Q: How does an antibody grip a surface where acidic, basic and hydrophobic side chains sit close together, and every buried polar group needs a partner to replace water? That is the problem posed by this KTSC domain-containing protein from an unclassified Acidovorax.

The target is: MPNAEKQTPPIPLVAVESNQIKAIGHDPDREVLVVQFTNGAAVYHYSGVTKELHQALMAAESKGIFFARHIRGLECQKFEATPQVQHLPPDDTEGGAL

The starting antibody Fv is: VH: QVQLVQSGAEVKKPGSSVKVSCKASGYTFTDWNSHWVRQAPGQGLEWIGYIKTVMDETEYNQKFKDKATITADESTNTAYMELSSLRSEDTAVYYCARSLASRYYWGQGTLVTVSS VL: DIQMTQSPSTLSASVGDRVTITCSASSSVYHLHWYQQKPGKAPKLLIYTASKRASGVPARFSGSGSGTEFTLTISSLQPDDFATYYCHQHSYPQYTFGQGTKVEVK

Structure prediction before any mutation:
Amino acid sequence: MPNAEKQTPPIPLVAVESNQIKAIGHDPDREVLVVQFTNGAAVYHYSGVTKELHQALMAAESKGIFFARHIRGLECQKFEATPQVQHLPPDDTEGGAL
Amino acid sequence: QVQLVQSGAEVKKPGSSVKVSCKASGYTFTDWNSHWVRQAPGQGLEWIGYIKTVMDETEYNQKFKDKATITADESTNTAYMELSSLRSEDTAVYYCARSLASRYYWGQGTLVTVSS
Amino acid sequence: DIQMTQSPSTLSASVGDRVTITCSASSSVYHLHWYQQKPGKAPKLLIYTASKRASGVPARFSGSGSGTEFTLTISSLQPDDFATYYCHQHSYPQYTFGQGTKVEVK
């Protein structure tokens, strides 16, 4: 029986002023940035986004330009409207949390 | 255990092309970045570019954007890099590297030698 | 382009020495990584995001710095540590490496 009540709280998304980005969320403990783009419903999780980097993004004059410059090249995972379970074998991962 | 295995060494003439492959084994990656890096003899590391299959997105070092073409075939879990118009200066070991979450995996390298 | 300059280019040291390698960026970077490479082998990640040790990397390796100035330190050099070390910025394309620091036997 899966533990449906044992869920990580969803990362709250904040709407932003950008032609490319609809909303942004951040989990500083896991260093995950959550991005929803204006052209779709999917949600993308970018790895390696420190608290400092997220703060710089949120303070940027153009979040689209900042994202393209500093975040787009980071690893990401795509989630449709519902988050997907990570398929990595747990015993072979080097500290992965997904 | 994840392992990246690259195609074997190549000896090529100037003006020809070569396609290097990089196949992951151990398990299938569905959302991954695949990077290519080269190292000429006695030289440092140079980043060539990447493909991010989840976004269908490529990015190239400006130096290589007319030289290298990076592709991927998710059905075979294989990334490719094709080098065109080969010159002797392209002689190098070419590495693939793949990232998933915070982990990085490197292939064993492929020596491409360009000589007449 | 962000230029990455390592210092020194070559370092002679003995087992037990404290080794310090620096890396300077021409502008601020958010993702600075350190790699170790031995002849004929692929690079091995040591430190990511300036200060985080990769899995399986001994505690004698540490990284520090932010902005444009970064340091890799080996607190007590071991025989396995004679190698070439590269810094690598992954903050802005083109993702560039430093020129390398070769650590060799004194």

A: The structures and binding effects we can discuss are all computed, not measured. Binder residues carry HC or LC for heavy or light chain, and the rest are the target's. Numbering is sequential along each chain.

Q: What is your verdict on LC Y92->S: a help, a hindrance, or neither?

A: A predicted help, and this mutant becomes the incumbent, the best design so far. The CDR-L3 tyrosine rests against target R69, whereas serine only grazes R69 and H70. The pose shifts, so removing the ring may let the antibody settle more favorably.

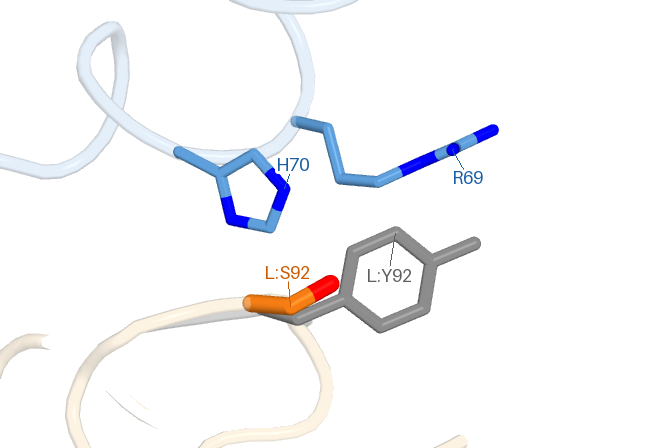
LC Y92->S beside target R69 and H70, with the old side chain gray, the new one orange and target residues blue. These views use one predicted model apiece and draw its polar contacts as dashes; some don't hold up in repeat predictions, and the text doesn't count them.

Q: Would you expect HC A101->K to help engagement?

A: No, it should hinder it. This CDR-H3 residue keeps its backbone hydrogen bond to target E75 but loses contact with S47. A long, charged side chain may suit the spot poorly.

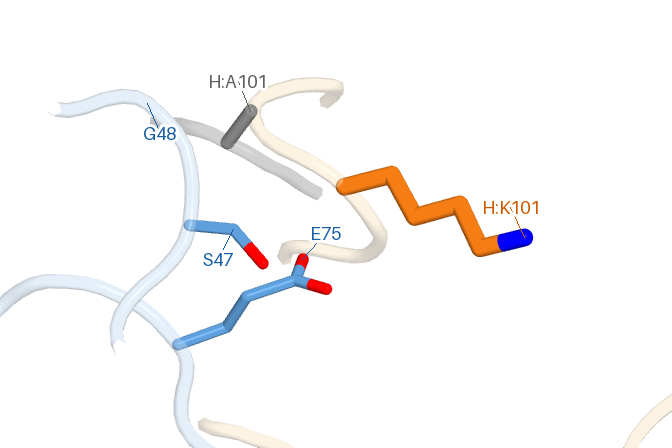
HC A101->K with target S47, G48 and E75.

Q: Does HC D31->N with LC S91->Y disrupt association?

A: Yes, in the prediction. HC N31 settles against target Q77, while LC Y91 trades serine's hydrogen bonding to H70 for a bond to R69 and packing against R69 and H70. That trade may be costly, but the changes aren't separated here.

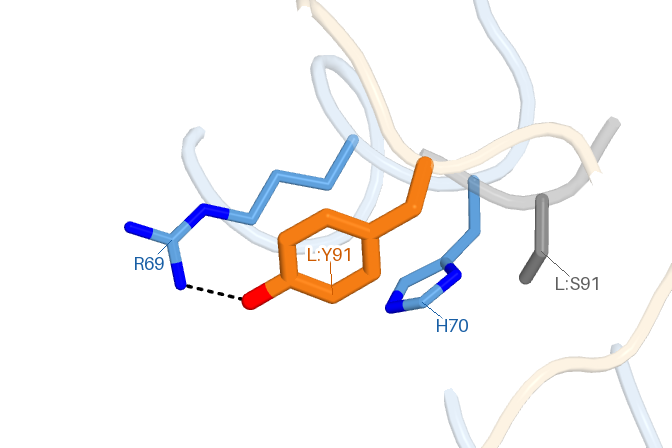
LC S91->Y near target R69 and H70, with the old binder overlaid on the new pose.

Q: Should I expect HC D31->N with LC K52->R to leave binding intact, or alter it?

A: Expect it to improve; both changes enter the incumbent. In CDR-H1, aspartate only brushes target E75 and Q77, while neutral asparagine packs against Q77. In CDR-L2, arginine preserves lysine's salt bridge to target E31. Less repulsion near E75 or arginine's broader charged group could contribute.

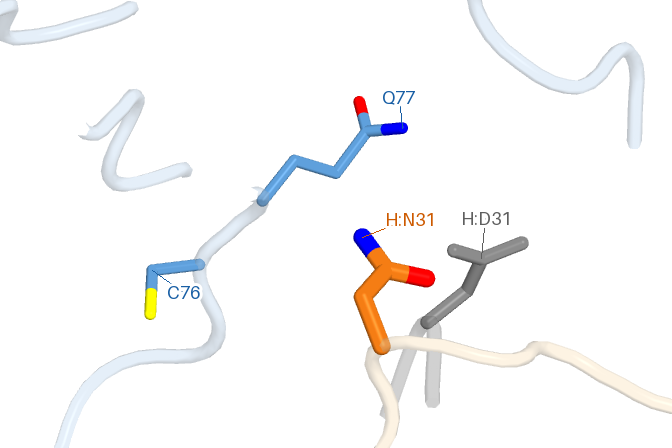
HC D31->N with target C76 and Q77.

Q: Would a mutant with HC F29->Y and LC H90->L outcompete the incumbent?

A: No, it is predicted to lose. HC F29 lies against target M1, but tyrosine finds no lasting partner. LC 90 gives up its faint contact with target G73 and L74. The pose moves, and the HC S102 backbone loses its hydrogen bond to E75.

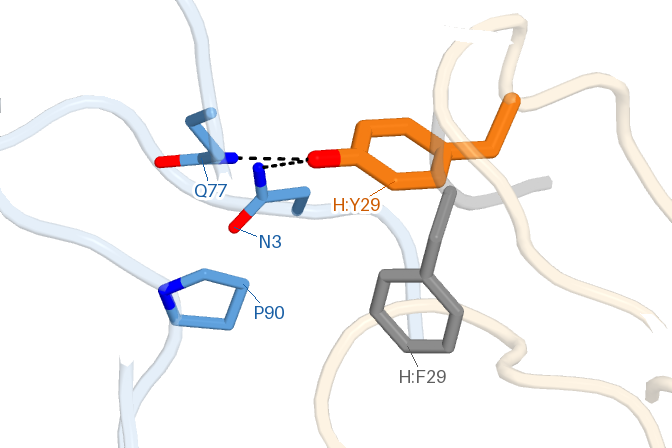
HC F29->Y with target N3, Q77 and P90, the old binder overlaid on the new pose.

Q: Tighter or looser binding after LC H90->L alone?

A: Looser, as modelled. Leucine skims target R69 and H70 instead of G73 and L74, and in the shifted pose HC N33, HC S99 and HC S102 lose contacts with E75. The histidine may help position the binding loops.

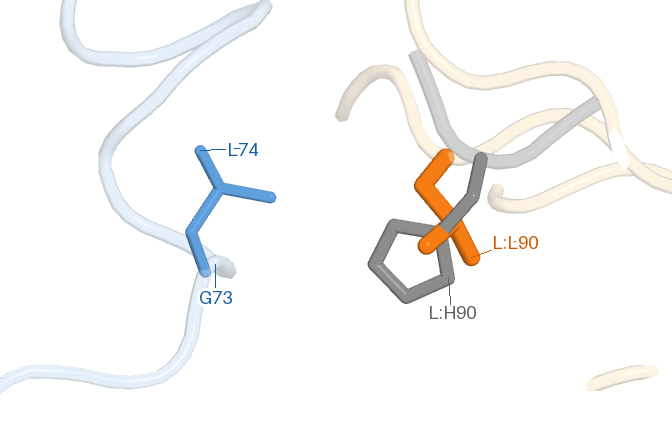
LC H90->L with target G73 and L74.

Q: Is HC F29->Y with LC S91->Y a help, a hindrance, or neither?

A: A large predicted hindrance. Packing on target M1 and hydrogen bonding to H70 both disappear, although LC Y91 leans on R69 and H70. The antibody also moves, breaking the backbone bonds from HC A101 and HC S102 to E75.

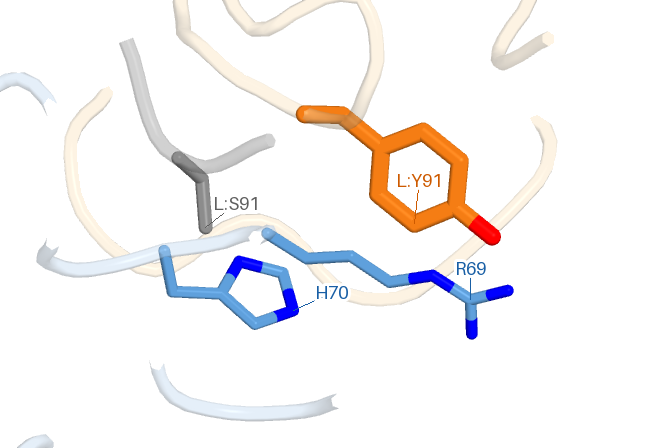
LC S91->Y beside target R69 and H70, with the old binder superimposed on the new pose.

Q: Would you expect LC R52->M to help?

A: No, it should hinder engagement. Methionine is long but uncharged, so the salt bridge to target E31 goes and no stable contact replaces it. Positive charge appears to matter here.

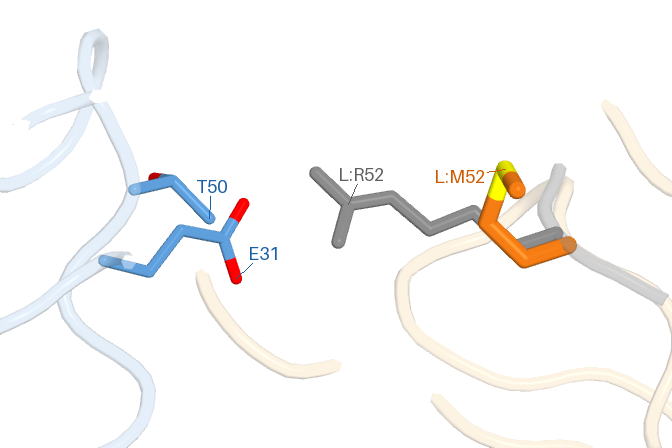
LC R52->M with target E31 and T50.

Q: Does HC T30->D disrupt association?

A: Yes, the predicted disruption is severe. Neither residue holds a steady contact with the target, so local contacts don't explain it. The pose shifts and CDR-H3 loses its backbone bonds to E75, suggesting an indirect effect.

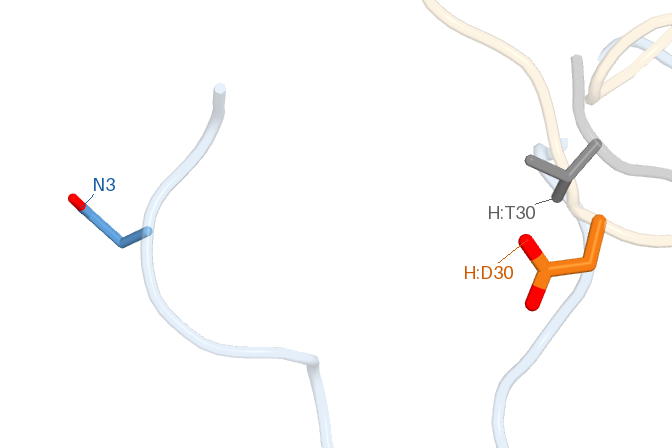
HC T30->D with target N3.

Q: Would HC E57->D with LC S91->Y leave binding intact?

A: It should make it much worse. HC D57 gains a salt bridge to target R72, but LC Y91 again sacrifices hydrogen bonding to H70, and HC S102 lets go of E75. Every mutant carrying this tyrosine fares worse, which implicates it, though it never appears alone.

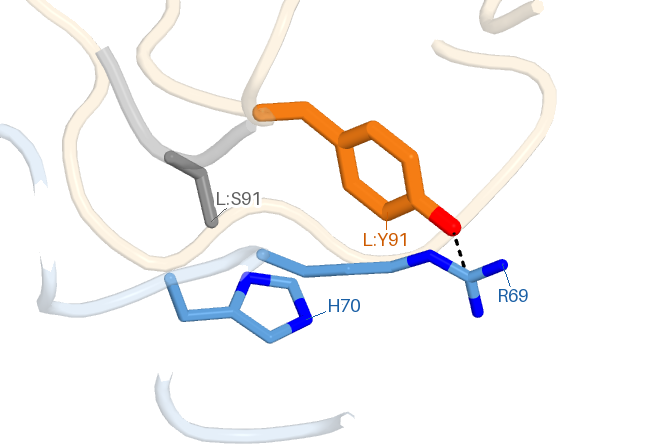
LC S91->Y with target R69 and H70.

Q: Would HC E57->D with HC A101->K outcompete the incumbent?

A: No, it would be expected to lose. The R72 salt bridge forms, and lysine touches target S47 and G48 while keeping its backbone bond to E75. Lost S47 contact therefore cannot explain both lysine mutants; bulk or charge seems likelier.

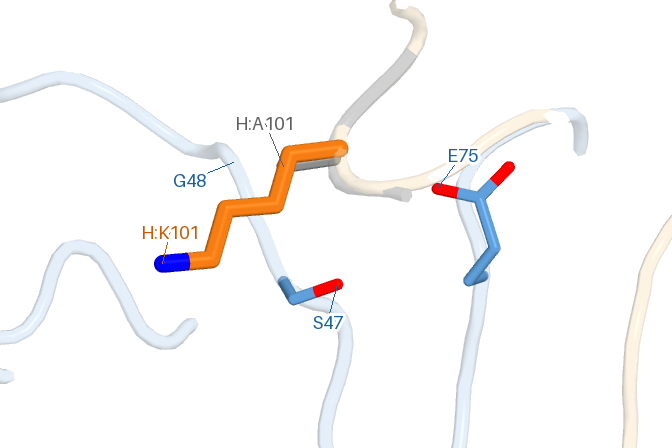
HC A101->K beside target S47, G48 and E75.

Q: Tighter or looser after HC N31->G?

A: Neither, really, by prediction, so the incumbent keeps asparagine. Glycine gives up the packing on target Q77 and just brushes E75 and C76. That Q77 contact looks dispensable.

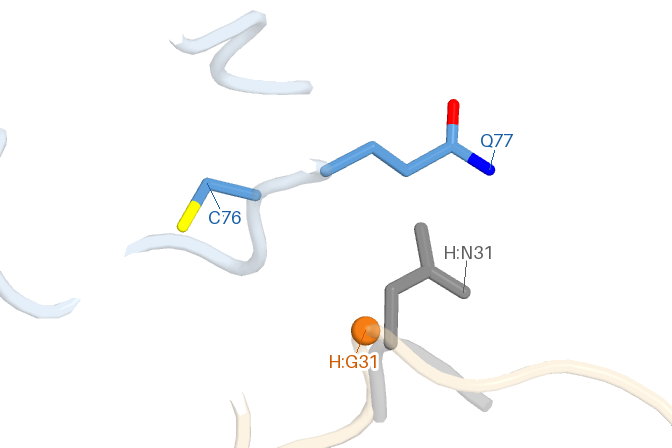
HC N31->G with target C76 and Q77.

Q: What is your verdict on HC A101->S with LC Y30->F?

A: Neither help nor hindrance is predicted, and neither change is kept. Serine hydrogen-bonds to target S47 and retains the backbone bond to E75. In CDR-L1, phenylalanine loses target E52 but still covers L53, A56, F66 and H70. Both look conservative, though their effects could cancel.

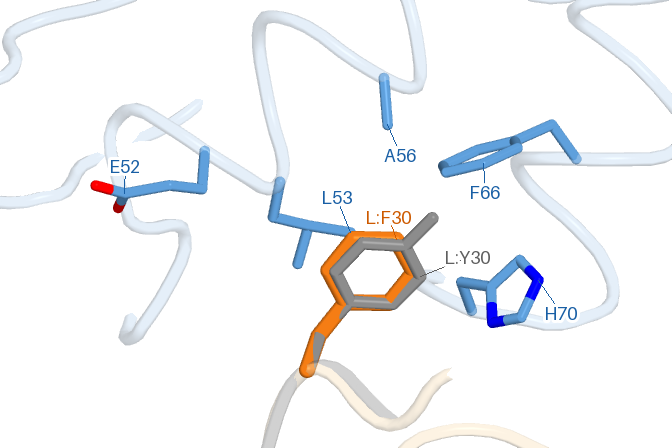
LC Y30->F with target E52, L53, A56, F66 and H70.

Q: Would you expect HC E57->D alone to help?

A: No, modelled engagement seems unaffected, and the incumbent stays. Glutamate scarcely meets target R72, while the shorter aspartate forms a salt bridge with it. The cost of pulling those charges out of water may offset their attraction.

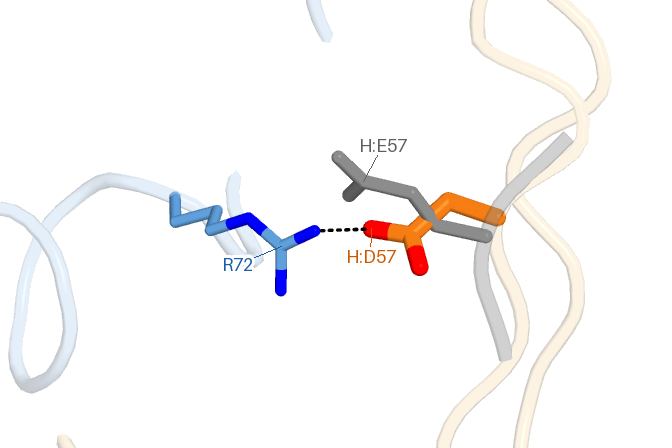
HC E57->D with target R72.

Q: Does HC N33->R with HC Y50->N disrupt association?

A: Yes, heavily, in the model. Arginine keeps asparagine's hydrogen bond to the target G73 backbone, but HC N50 loses the ring's light contact with R72 and G73. The pose shifts, and HC K52 no longer bonds to the backbone of R72 and L74. Either change could be responsible.

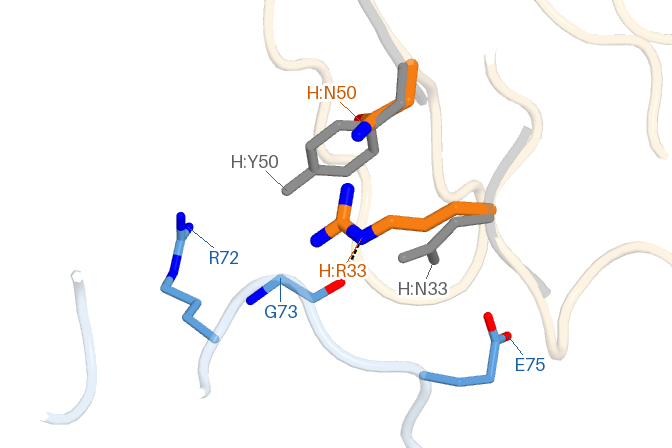
HC N33->R and HC Y50->N with target R72, G73 and E75, the old binder overlaid on the new pose.

Q: Should I expect HC Y50->T with LC Y30->F to preserve binding, or alter it?

A: Expect it to become far worse. Phenylalanine keeps most of its packing, but threonine has no stable target contact, and as the pose moves HC K52 loses its hold on L74 and C76. Since LC F30 is tolerated alongside HC S101, suspicion falls on removing HC Y50, whose ring may brace CDR-H2.

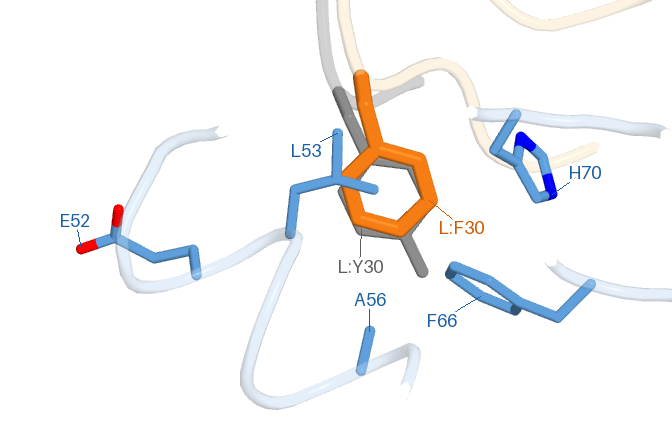
LC Y30->F beside target E52, L53, A56, F66 and H70.

Q: Which design comes out best overall?

A: The one carrying LC Y92->S, HC D31->N and LC K52->R. It is predicted to be far better than the start, with moderate confidence in its modelled interface.

Its sequence is: VH: QVQLVQSGAEVKKPGSSVKVSCKASGYTFTNWNSHWVRQAPGQGLEWIGYIKTVMDETEYNQKFKDKATITADESTNTAYMELSSLRSEDTAVYYCARSLASRYYWGQGTLVTVSS VL: DIQMTQSPSTLSASVGDRVTITCSASSSVYHLHWYQQKPGKAPKLLIYTASRRASGVPARFSGSGSGTEFTLTISSLQPDDFATYYCHQHSSPQYTFGQGTKVEVK

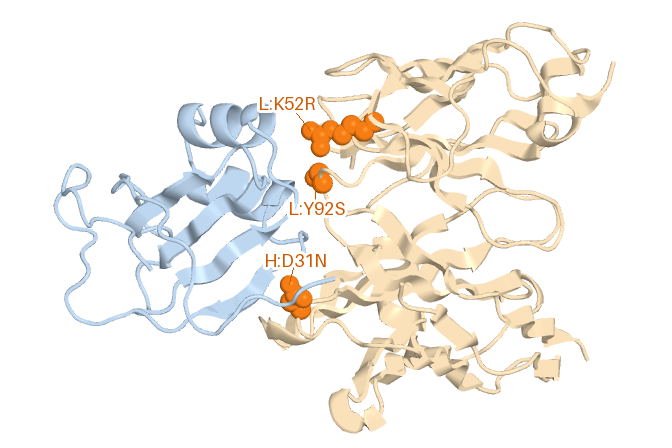
The whole final complex, with the target pale blue, the binder pale orange and side chains that differ from the start as orange spheres.

Q: So what does this target want from a binder?

A: The predictions favor hydrogen bonding along target R72 to E75. HC K52 and HC N33 offer polar side chains to that loop's backbone, while HC S99 and the backbones of HC A101 and HC S102 hold E75. Around this, HC M55 lies against target Y44 and C76, HC F29 against M1, and LC H31 against L74.

They also favor an aromatic ring at LC 30 over the target's helices, a positive charge at LC 52 facing E31, serine at LC 91 bonding to H70, and small residues at LC 92 and HC 101.

They argue against lysine at HC 101, aspartate at HC 30 and leucine at LC 90, and, from paired changes only, against tyrosine at LC 91 or a small replacement for HC Y50. An added salt bridge need not improve predicted binding, and a residue that hardly touches the target may still hold the pose in place.